Antibody design against a Streptococcus bacteriocin immunity protein

Target sequence: MDYSTIIDQLYNALLDKEVAGQPELYGICLQAKKELEQKEPENLVFTRFSRSLSWYLVCHKYQAPKSIIELAMAVEKIAQEYRSQVAWSQLLGSLFSRGRN

Starting antibody Fv, numbered sequentially along each chain: VH: QVQLQESGPGLVKPSETLSLTCTVSGGSILRLFLLWGWIRQPPGKGLEWIGSIPPVEITDYNPSLKSRVTISVDTSKNQFSLKMNSMTAADTAVYYCAREHAVPGSGGSYSVVPIFDYWGQGTLVTVSS VL: QSALTQPPSVSGAPGQRVAISCTGSSANTGSGRDVHWYQQLPRTAPKLLIYGNSKRPSGVPDRFSGSQSGTSASLVITGLQPEDEADYFCQSTEGDPFDRVFGTGTKVTVL

This is the structural model for those sequences.
């Protein structure tokens, strides 16, 4: 699996001034960068990143810097092409069940 | 090819609750940039958005209908549903389910805009005694 | 009351050009918000025709075009054909931040 393009997009998002101006969003991206620097498995890093970013996007009605929108689109595309759809569905299903009470 | 199909009763009595279901085939209902919407059209009239549900329970509703509407998802059946309380004759309409895609807008700033790129065939709901 | 106003009808002979306006209000819906267009053939569901003001989905002929200026958007059909006889709706967003609003609709008649 090749995450090199997404890693480049993540690092570019951390340099985006609009991202820097949003501490929660910057923190999500910075955490993923830290995990990569600690040599955690890239598939696990981006699974956690995708969960945090998906929650942020839905809670903010998909309002985010373009660099973040493009990054989120790239991460979801890889998850569909290279990972089990079941794992992604279980992640999103977990988010739905929190909202039901 | 994504396909949407509405199902539910064609006749509802005044003051009762409408319950409709949309079955999605050809693709998973749980996708980050997809929302699932309900739109209605009274006979001979225009389109009115009822509400849309994203992958989590943070549902957008038309403010004029919000007090009577609940939209929900059943991921195990790849379906989403509409409930509308306190039906009146004014609610007689064709009800459509539709896939909504959140795409980057053409405006300046970091904005995402909804488009309705796939529609069901529609189901007529008549409210009558 | 829709926030997006369209003429109730327009007509043209085959081969002619027709234009459909979609006028937003100063209450935010036309200012900087994208406009999308849907075609509804008789007794069918609406179909996405134009999005992002001017983009055509795959399969939509280039005789359909869209534009936006100020608080108004326009759908233009050139080379009008009998199968273009339909209702056309614009759609945008209003309020905070994504209330979806449809235009009042325009019936296109081919003479």
């Amino acid at each position: 699996m090749d995450y090199s393009t997404i890693i480049d997009q993540l690092y570019n998002a951390l340099l985006d001034k609009e991202v820097a101006g949003q501490p929660e969003l910057y923190g999500i991206c910075l955490q993923a960068k830290k995990e990569l620097e600690q040599k955690e498995p890239e598939n696990l890093v981006f699974t956690r990143f995708s969960r945090s970013l998906s929650w942020y996007l839905v809670c903010h009605k998909y309002q985010a810097p373009k660099s973040i929108i493009e990054l989120a689109m790239a991460v979801e595309k890889i998850a569909q092409e290279y990972r089990s759809q079941v794992a992604w569905s279980q992640l999103l299903g977990s988010l739905f069940s929190r909202g039901r009470n | 090819q994504v396909q949407l199909q509405e199902s539910g009763p064609g006749l509802v009595k005044p003051s009762e609750t409408l319950s409709l279901t949309c079955t999605v085939s050809g693709g998973s209902i749980l996708r980050l940039f997809l929302l699932w919407g309900w739109i209605r059209q009274p006979p001979g009239k225009g389109l009115e958005w009822i509400g849309s549900i994203p992958p989590v329970e943070i549902t957008d509703y038309n403010p004029s209908l919000k007090s009577r509407v609940t939209i929900s998802v059943d991921t195990s059946k790849n379906q989403f549903s509409l409930k509308m309380n306190s039906m009146t004759a004014a609610d007689t309409a064709v009800y459509y389910c539709a896939r909504e895609h959140a795409v980057p807008g053409s405006g300046g700033s970091y904005s995402v805009v909804p488009i309705f790129d796939y529609w069901g065939q529609g189901t007529l709901v008549t409210v009558s005694s | 009351q829709s926030a997006l106003t369209q003429p109730p009808s327009v007509s043209g002979a085959p081969g002619q050009r027709v234009a459909i306006s979609c006028t937003g209000s100063s209450a935010n819906t036309g200012s900087g918000r994208d406009v999308h267009w849907y075609q509804q053939l008789p007794r069918t569901a609406p179909k996405l025709l134009i999005y992002g003001n001017s983009k055509r989905p795959s399969g939509v002929p280039d005789r359909f075009s869209g534009s936006q200026s100020g608080t108004s958007a326009s759908l233009v059909i050139t080379g009008l054909q009998p199968e273009d006889e339909a209702d056309y709706f614009c759609q945008s967003t209003e309020g905070d931040p994504f209330d979806r609003v449809f235009g009042t609709g325009t019936k296109v008649t081919v003479l």

None of these antibodies was made or assayed, so every structure and binding outcome is a prediction.

1. The first design swapped L to Y at heavy-chain position 30 and R to H at heavy-chain position 31. It came out far behind the starting baseline in the prediction. In CDR-H1, L30 had rested on target L92 and F96, while R31 made a salt bridge to target E76 and a hydrogen bond to Q80. The variant could not be placed reliably. Histidine is shorter than arginine and mostly neutral, so a weakened charge pair may have contributed.

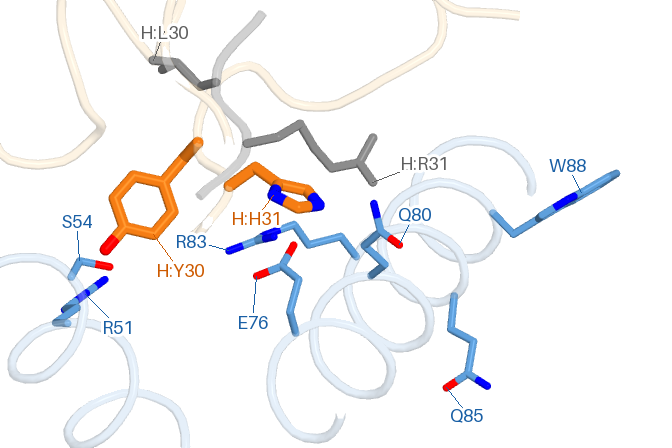
Heavy-chain L30Y and R31H near target E76, Q80 and W88, with old side chains gray, new ones orange and target residues blue. In every panel, a dashed line is a polar contact in that particular model; the text follows the consensus of the predictions, so the two can differ.

2. Swapping L to S at heavy-chain position 32 and P to A at light-chain position 97 made the modelled interface deteriorate sharply. L32 had lain against target S54 and W88, and P97, in CDR-L3, against target K61. Both replacements offered less nonpolar surface, which may explain why no dependable binding geometry emerged.

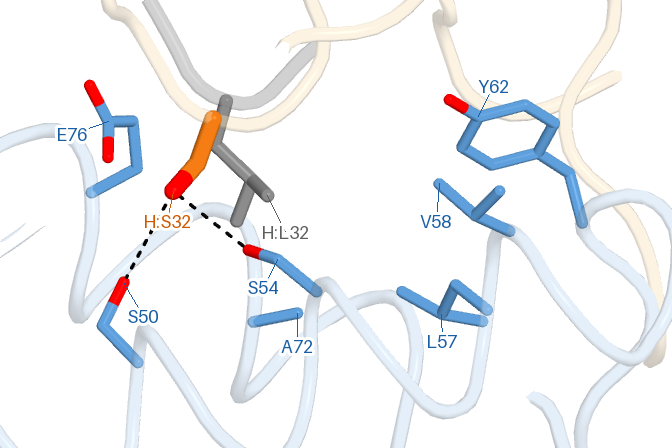
Heavy-chain L32S among target S50, S54, Y62 and E76.

3. Two swaps in heavy-chain CDR-H3 followed, Y to R at position 110 and V to F at position 112. Predicted affinity increased, and this design became the baseline. Y110 had leaned on target E18, A64 and P65; R110 formed a salt bridge with E18 and kept the backbone hydrogen bond to A64. V112 had reached target Y62 and I69; F112 also reached L57 and M73 and made a backbone hydrogen bond with Y62. Pairing a charge and filling a hydrophobic patch were both plausible gains, despite losses that included the hydrogen bond from heavy-chain R31 to target Q80.

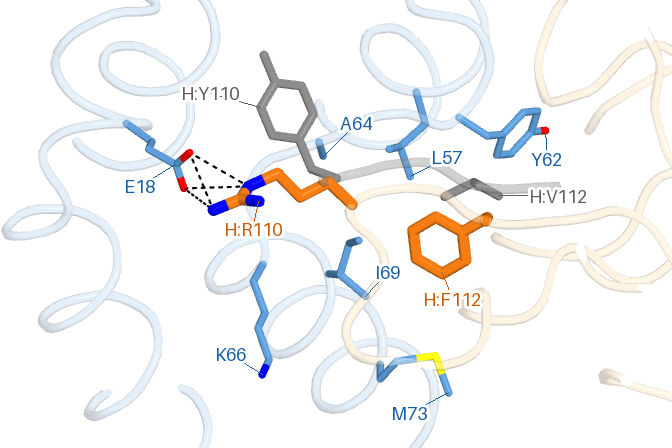
Heavy-chain Y110R and V112F with target E18, L57, Y62, I69 and M73.

4. With A to L at heavy-chain position 102 and P to S at light-chain position 97, the design was far inferior by the score. L102, in CDR-H3, met target Y62 just as alanine had, but heavy-chain F112 lost its side-chain contact with that ring, suggesting crowding. P97 had by now settled against target Q63, whereas S97 only grazed K61. Light-chain D96 lost its salt bridge to target K61, and heavy-chain D60 took up that pairing.

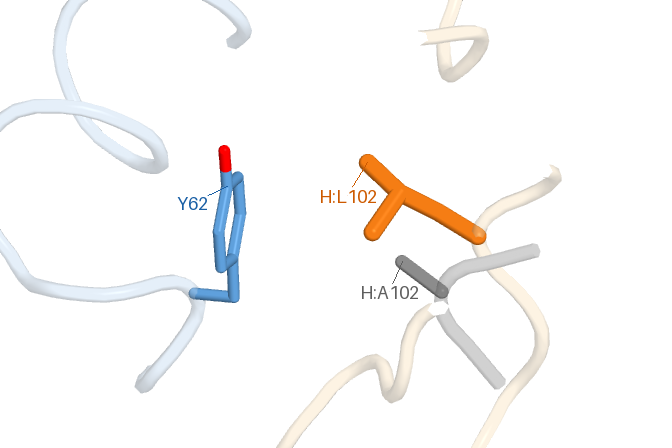
Heavy-chain A102L beside target Y62.

5. This design swapped L to F at heavy-chain position 35, R to I at heavy-chain position 110 and F to M at light-chain position 98. Predicted affinity fell steeply, and the arrangement of the complex became uncertain. L35 and F98 had both touched target Y62, so two of that ring's neighbours changed shape at once. Isoleucine also could not replace the salt bridge from R110 to target E18. Any of the three could have been responsible.

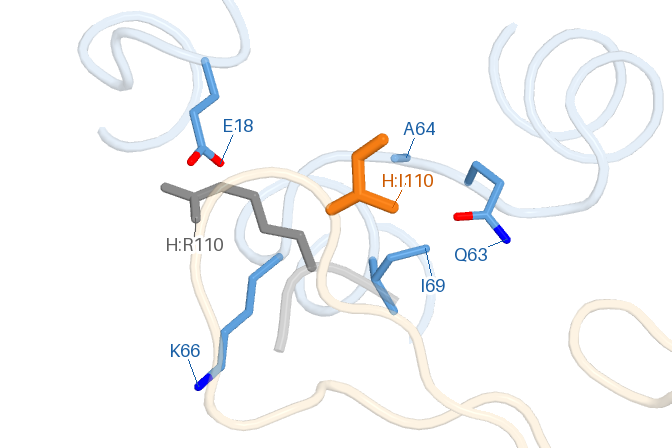
Heavy-chain R110I near target E18, A64 and K66.

6. The swaps were F to E at heavy-chain position 33, P to M at heavy-chain position 54 and D to V at light-chain position 96. The design came out behind in the prediction and bound in a different pose. F33 had covered target A72, M73 and E76, a largely nonpolar, partly acidic surface ill suited to glutamate; E33 lay against K61 instead. M54 kept proline's contact with target V58 and added S54. V96 gave up the salt bridge to target K61, and its backbone hydrogen-bonded to R51.

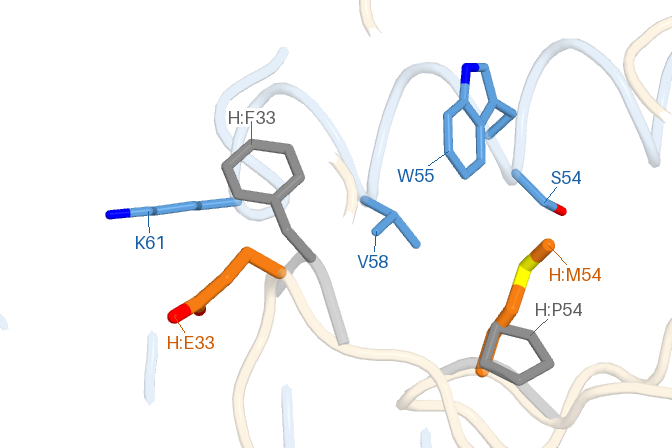
Heavy-chain F33E and P54M with target S54, W55, V58 and K61, the old binder laid onto the new pose.

7. The heavy chain received L to N at position 35 and S to R at position 111, and the modelled interface deteriorated greatly. N35 traded leucine's nonpolar contact with target Y62 for a hydrogen bond. S111 had brushed target Y62, Q63 and I69, while R111 lay against Q63. Heavy-chain P104 lost target I69, and target K61 again switched from light-chain D96 to heavy-chain D60. The long arginine may have disturbed the neighbouring loops.

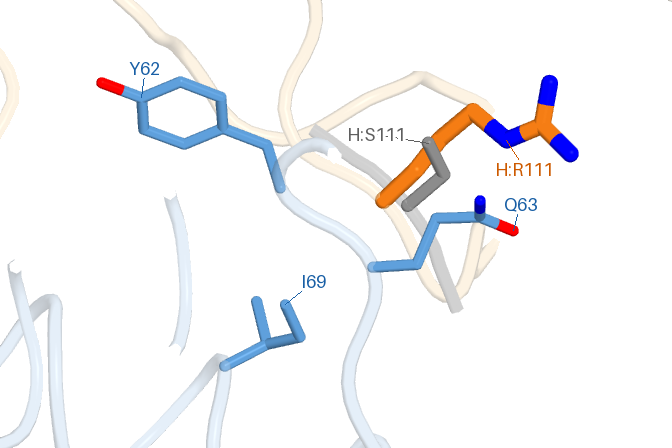
Heavy-chain S111R near target Y62, Q63 and I69.

8. Three heavy-chain swaps came together: S to L at position 28, P to S at position 55 and G to K at position 108. The result was superior by the score, and all three entered the baseline. Position 28 lost a faint contact with target Q85, position 55 still skimmed S54 but no longer F96, and position 108 remained at the edge of K66. Heavy-chain R31 regained its hydrogen bond to target Q80, but the swapped residues' own contacts did not explain the gain.

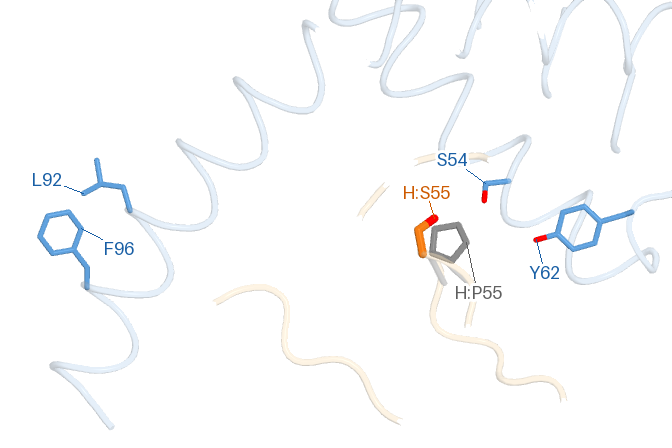
Heavy-chain P55S with target S54, Y62, L92 and F96.

9. Predicted affinity decreased greatly with F to R at heavy-chain position 33 and S to K at heavy-chain position 111. R33 kept contact with target E76 but left A72 and M73. S111 now had a hydrogen bond to the backbone of target Y62, which K111 exchanged for contact with Q63. Light-chain P97 and F98 lost target Q63 and Y62, respectively. Long, charged side chains seemed a poor fit at both sites.

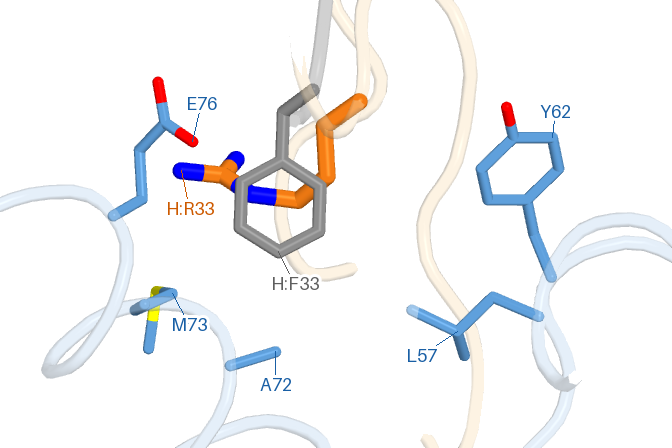
Heavy-chain F33R with target A72, M73 and E76.

10. Next came I to L at position 29, P to L at position 104 and S to R at position 111, all in the heavy chain. The design finished far behind in the prediction, without a trustworthy pose. I29 had made no lasting target contact, but P104 had sat on target I69 and M73. Losing proline may have loosened CDR-H3, and arginine removed the hydroxyl suited to bonding with the backbone of target Y62.

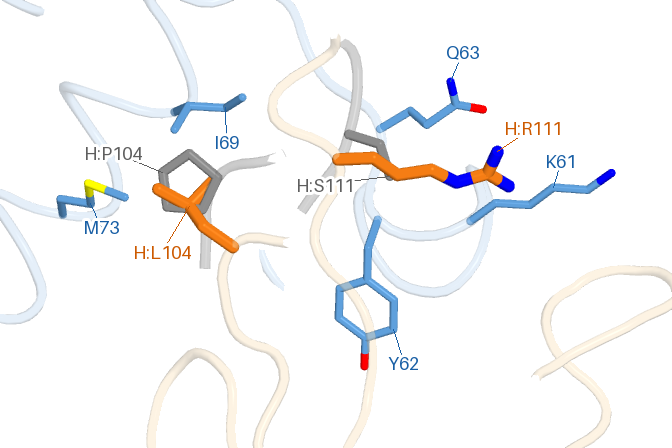
Heavy-chain P104L and S111R near target Y62, Q63, I69 and M73.

11. Here A to L at heavy-chain position 102 was paired with D to S at light-chain position 99. The modelled interface deteriorated badly. Position 99 had no persistent target contact before or after. L102 still met target Y62, but heavy-chain L35 lost that ring, heavy-chain F33 lost target M73 and light-chain P97 lost target Q63. As in design 4, leucine coincided with a neighbour leaving Y62, suggesting there was room for only a small residue.

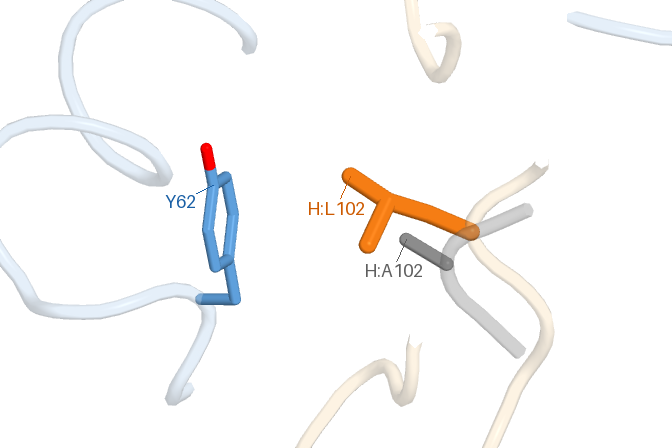
Heavy-chain A102L next to target Y62.

12. The heavy-chain swaps L to M at position 32, I to L at position 58 and F to Q at position 112 proved far inferior by the score. No reliable complex was predicted. L32 had contacted target S50, S54 and E76, and I58 had contacted W55 and V58; both replacements stayed nonpolar but changed shape. Putting polar glutamine in place of the ring spanning target L57, Y62, I69 and M73 was the most drastic change and a likely contributor.

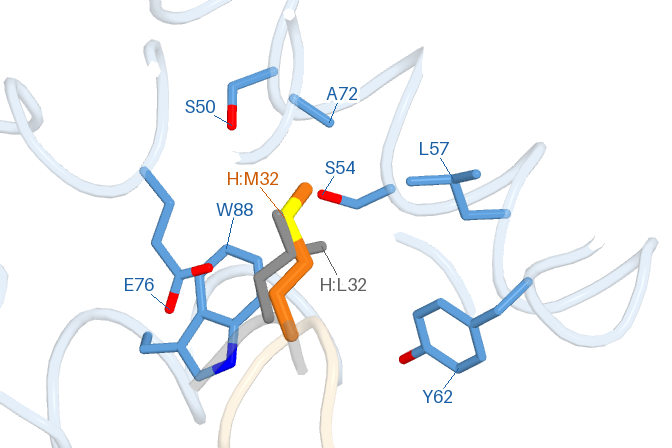
Heavy-chain L32M among target S50, S54, E76 and W88.

13. After S to R at heavy-chain position 111 and D to S at light-chain position 96, predicted affinity dropped sharply and the pose was left unresolved. S111 had hydrogen-bonded to the backbone of target Y62, and D96 had formed a salt bridge with target K61. Two polar links to the same target loop were thus altered together. Every design with a long basic residue at position 111 had fared badly, which cast suspicion on the arginine.

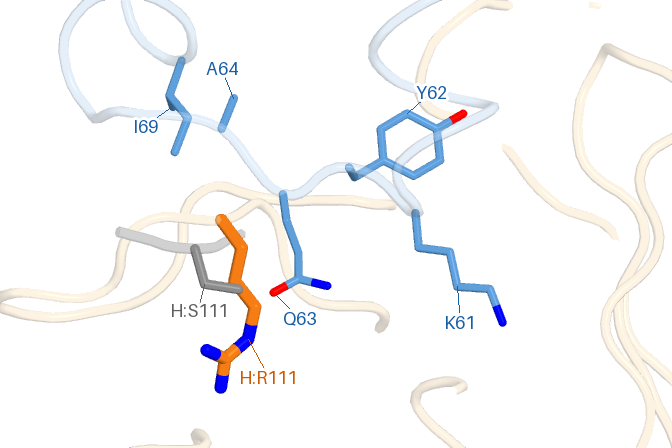
Heavy-chain S111R beside target K61, Y62, Q63 and A64.

14. This design swapped L to F at position 35, I to V at position 58 and S to T at position 109 of the heavy chain. It came out behind in the prediction, with a shifted pose. F35 still met target Y62, and T109 added a glancing contact with K66 to one with I69. The shorter V58 no longer reached target W55 or V58, and heavy-chain P54 and V56 also lost contacts on that helix. A looser grip by CDR-H2 probably outweighed the contacts heavy-chain L32 gained with target Y62 and W88.

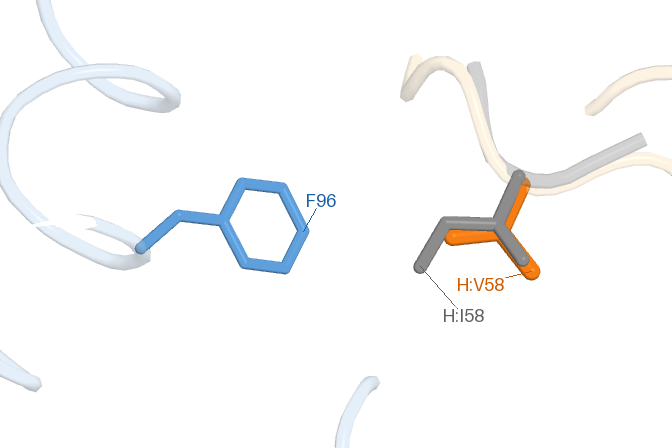
Heavy-chain I58V with target F96, the old binder laid onto the new pose.

15. With P to G at heavy-chain position 54 and G to S at heavy-chain position 105, the modelled interface deteriorated severely. G54 lost proline's contact with target V58, and neither residue at position 105 held the target. Heavy-chain R31, P104 and S111 lost their links to target Q80, I69 and Y62, respectively. Both swaps changed backbone flexibility, which could explain such scattered effects.

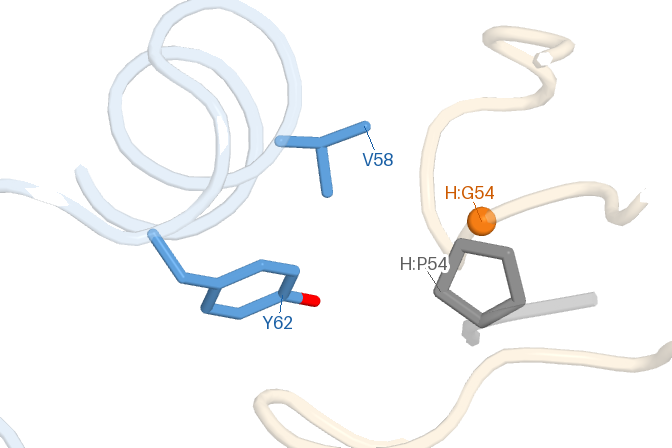
Heavy-chain P54G with target V58 and Y62.

16. Swapping F to W at heavy-chain position 33 and G to L at heavy-chain position 107 gave a design far inferior by the score. Its placement on the target was uncertain. Tryptophan may have been too bulky for the site on target A72, M73 and E76. G107 had made a backbone hydrogen bond to target K66, possibly in a conformation that leucine could not easily adopt.

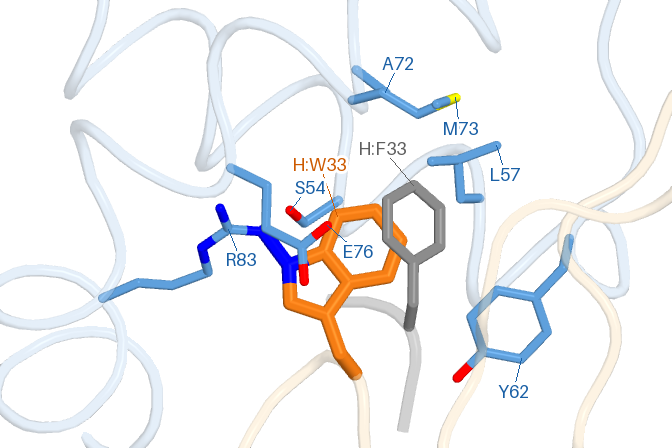
Heavy-chain F33W near target L57, A72, M73 and E76.

17. The swaps were F to L at heavy-chain position 33 and D to S at light-chain position 96. The design came out ahead in the prediction and replaced the baseline. L33 kept the contacts with target A72, M73 and E76 and added a backbone hydrogen bond to E76. Heavy-chain L32 gained target L53 and A72, suggesting that the smaller neighbour let CDR-H1 settle closer. S96 still touched target K61 without a salt bridge, so that charge pair appeared dispensable here, although neither swap was tried alone.

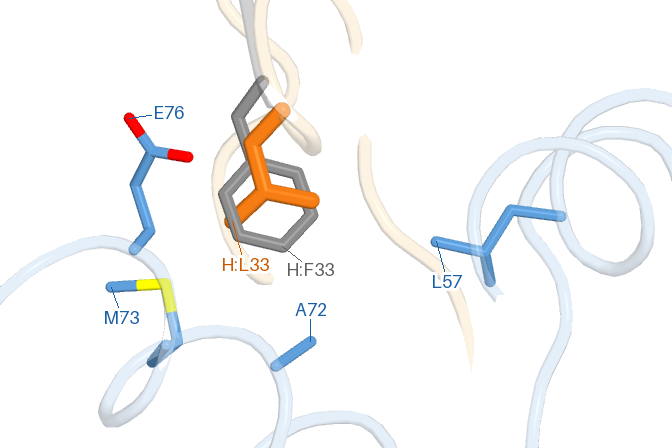
Heavy-chain F33L with target L57, A72, M73 and E76.

Design 17 was the best overall, far ahead of the start in the prediction and with a confidently modelled interface. It carried the swaps from designs 3, 8 and 17.

Final sequence: VH: QVQLQESGPGLVKPSETLSLTCTVSGGLILRLLLLWGWIRQPPGKGLEWIGSIPSVEITDYNPSLKSRVTISVDTSKNQFSLKMNSMTAADTAVYYCAREHAVPGSGKSRSFVPIFDYWGQGTLVTVSS VL: QSALTQPPSVSGAPGQRVAISCTGSSANTGSGRDVHWYQQLPRTAPKLLIYGNSKRPSGVPDRFSGSQSGTSASLVITGLQPEDEADYFCQSTEGSPFDRVFGTGTKVTVL

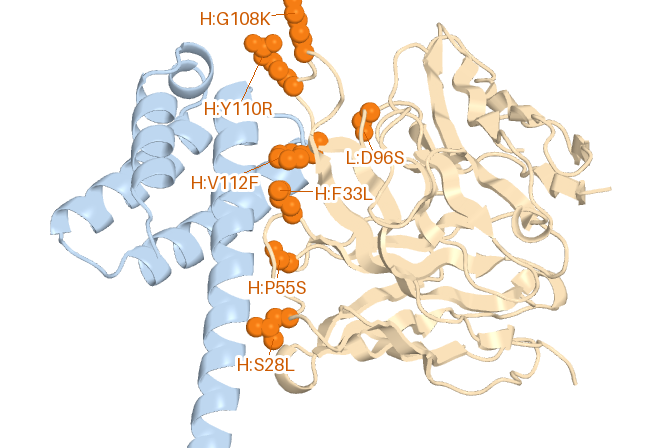
The whole final complex, with the target pale blue, the binder pale orange and side chains that differ from the start as orange spheres.

The predictions favored a closely fitted nonpolar centre. Heavy-chain F112 spanned target L57, Y62, I69, A72 and M73, supported by P104, while heavy-chain L32 and L33 covered the adjoining helical surface. Target Y62 was surrounded by heavy-chain L35, a small A102 and light-chain F98, with heavy-chain S111 hydrogen-bonded to its backbone. Heavy-chain P54, V56 and I58 supplied nonpolar cover for target W55 and V58, and light-chain P97 met target Q63. Around this centre, the favored designs paired arginines with target acids: heavy-chain R31 with E76, despite the like charge of target R83 nearby, and heavy-chain R110 with E18.

In the heavy chain, the predictions argued against charge or extra bulk at position 33, a larger residue at 102, long basic residues at 111, a polar residue at 112, and replacing L32, L35, P54 or I58. Replacing light-chain P97 also fared poorly. Because every swap came with others, these preferences remained inferences from combined changes.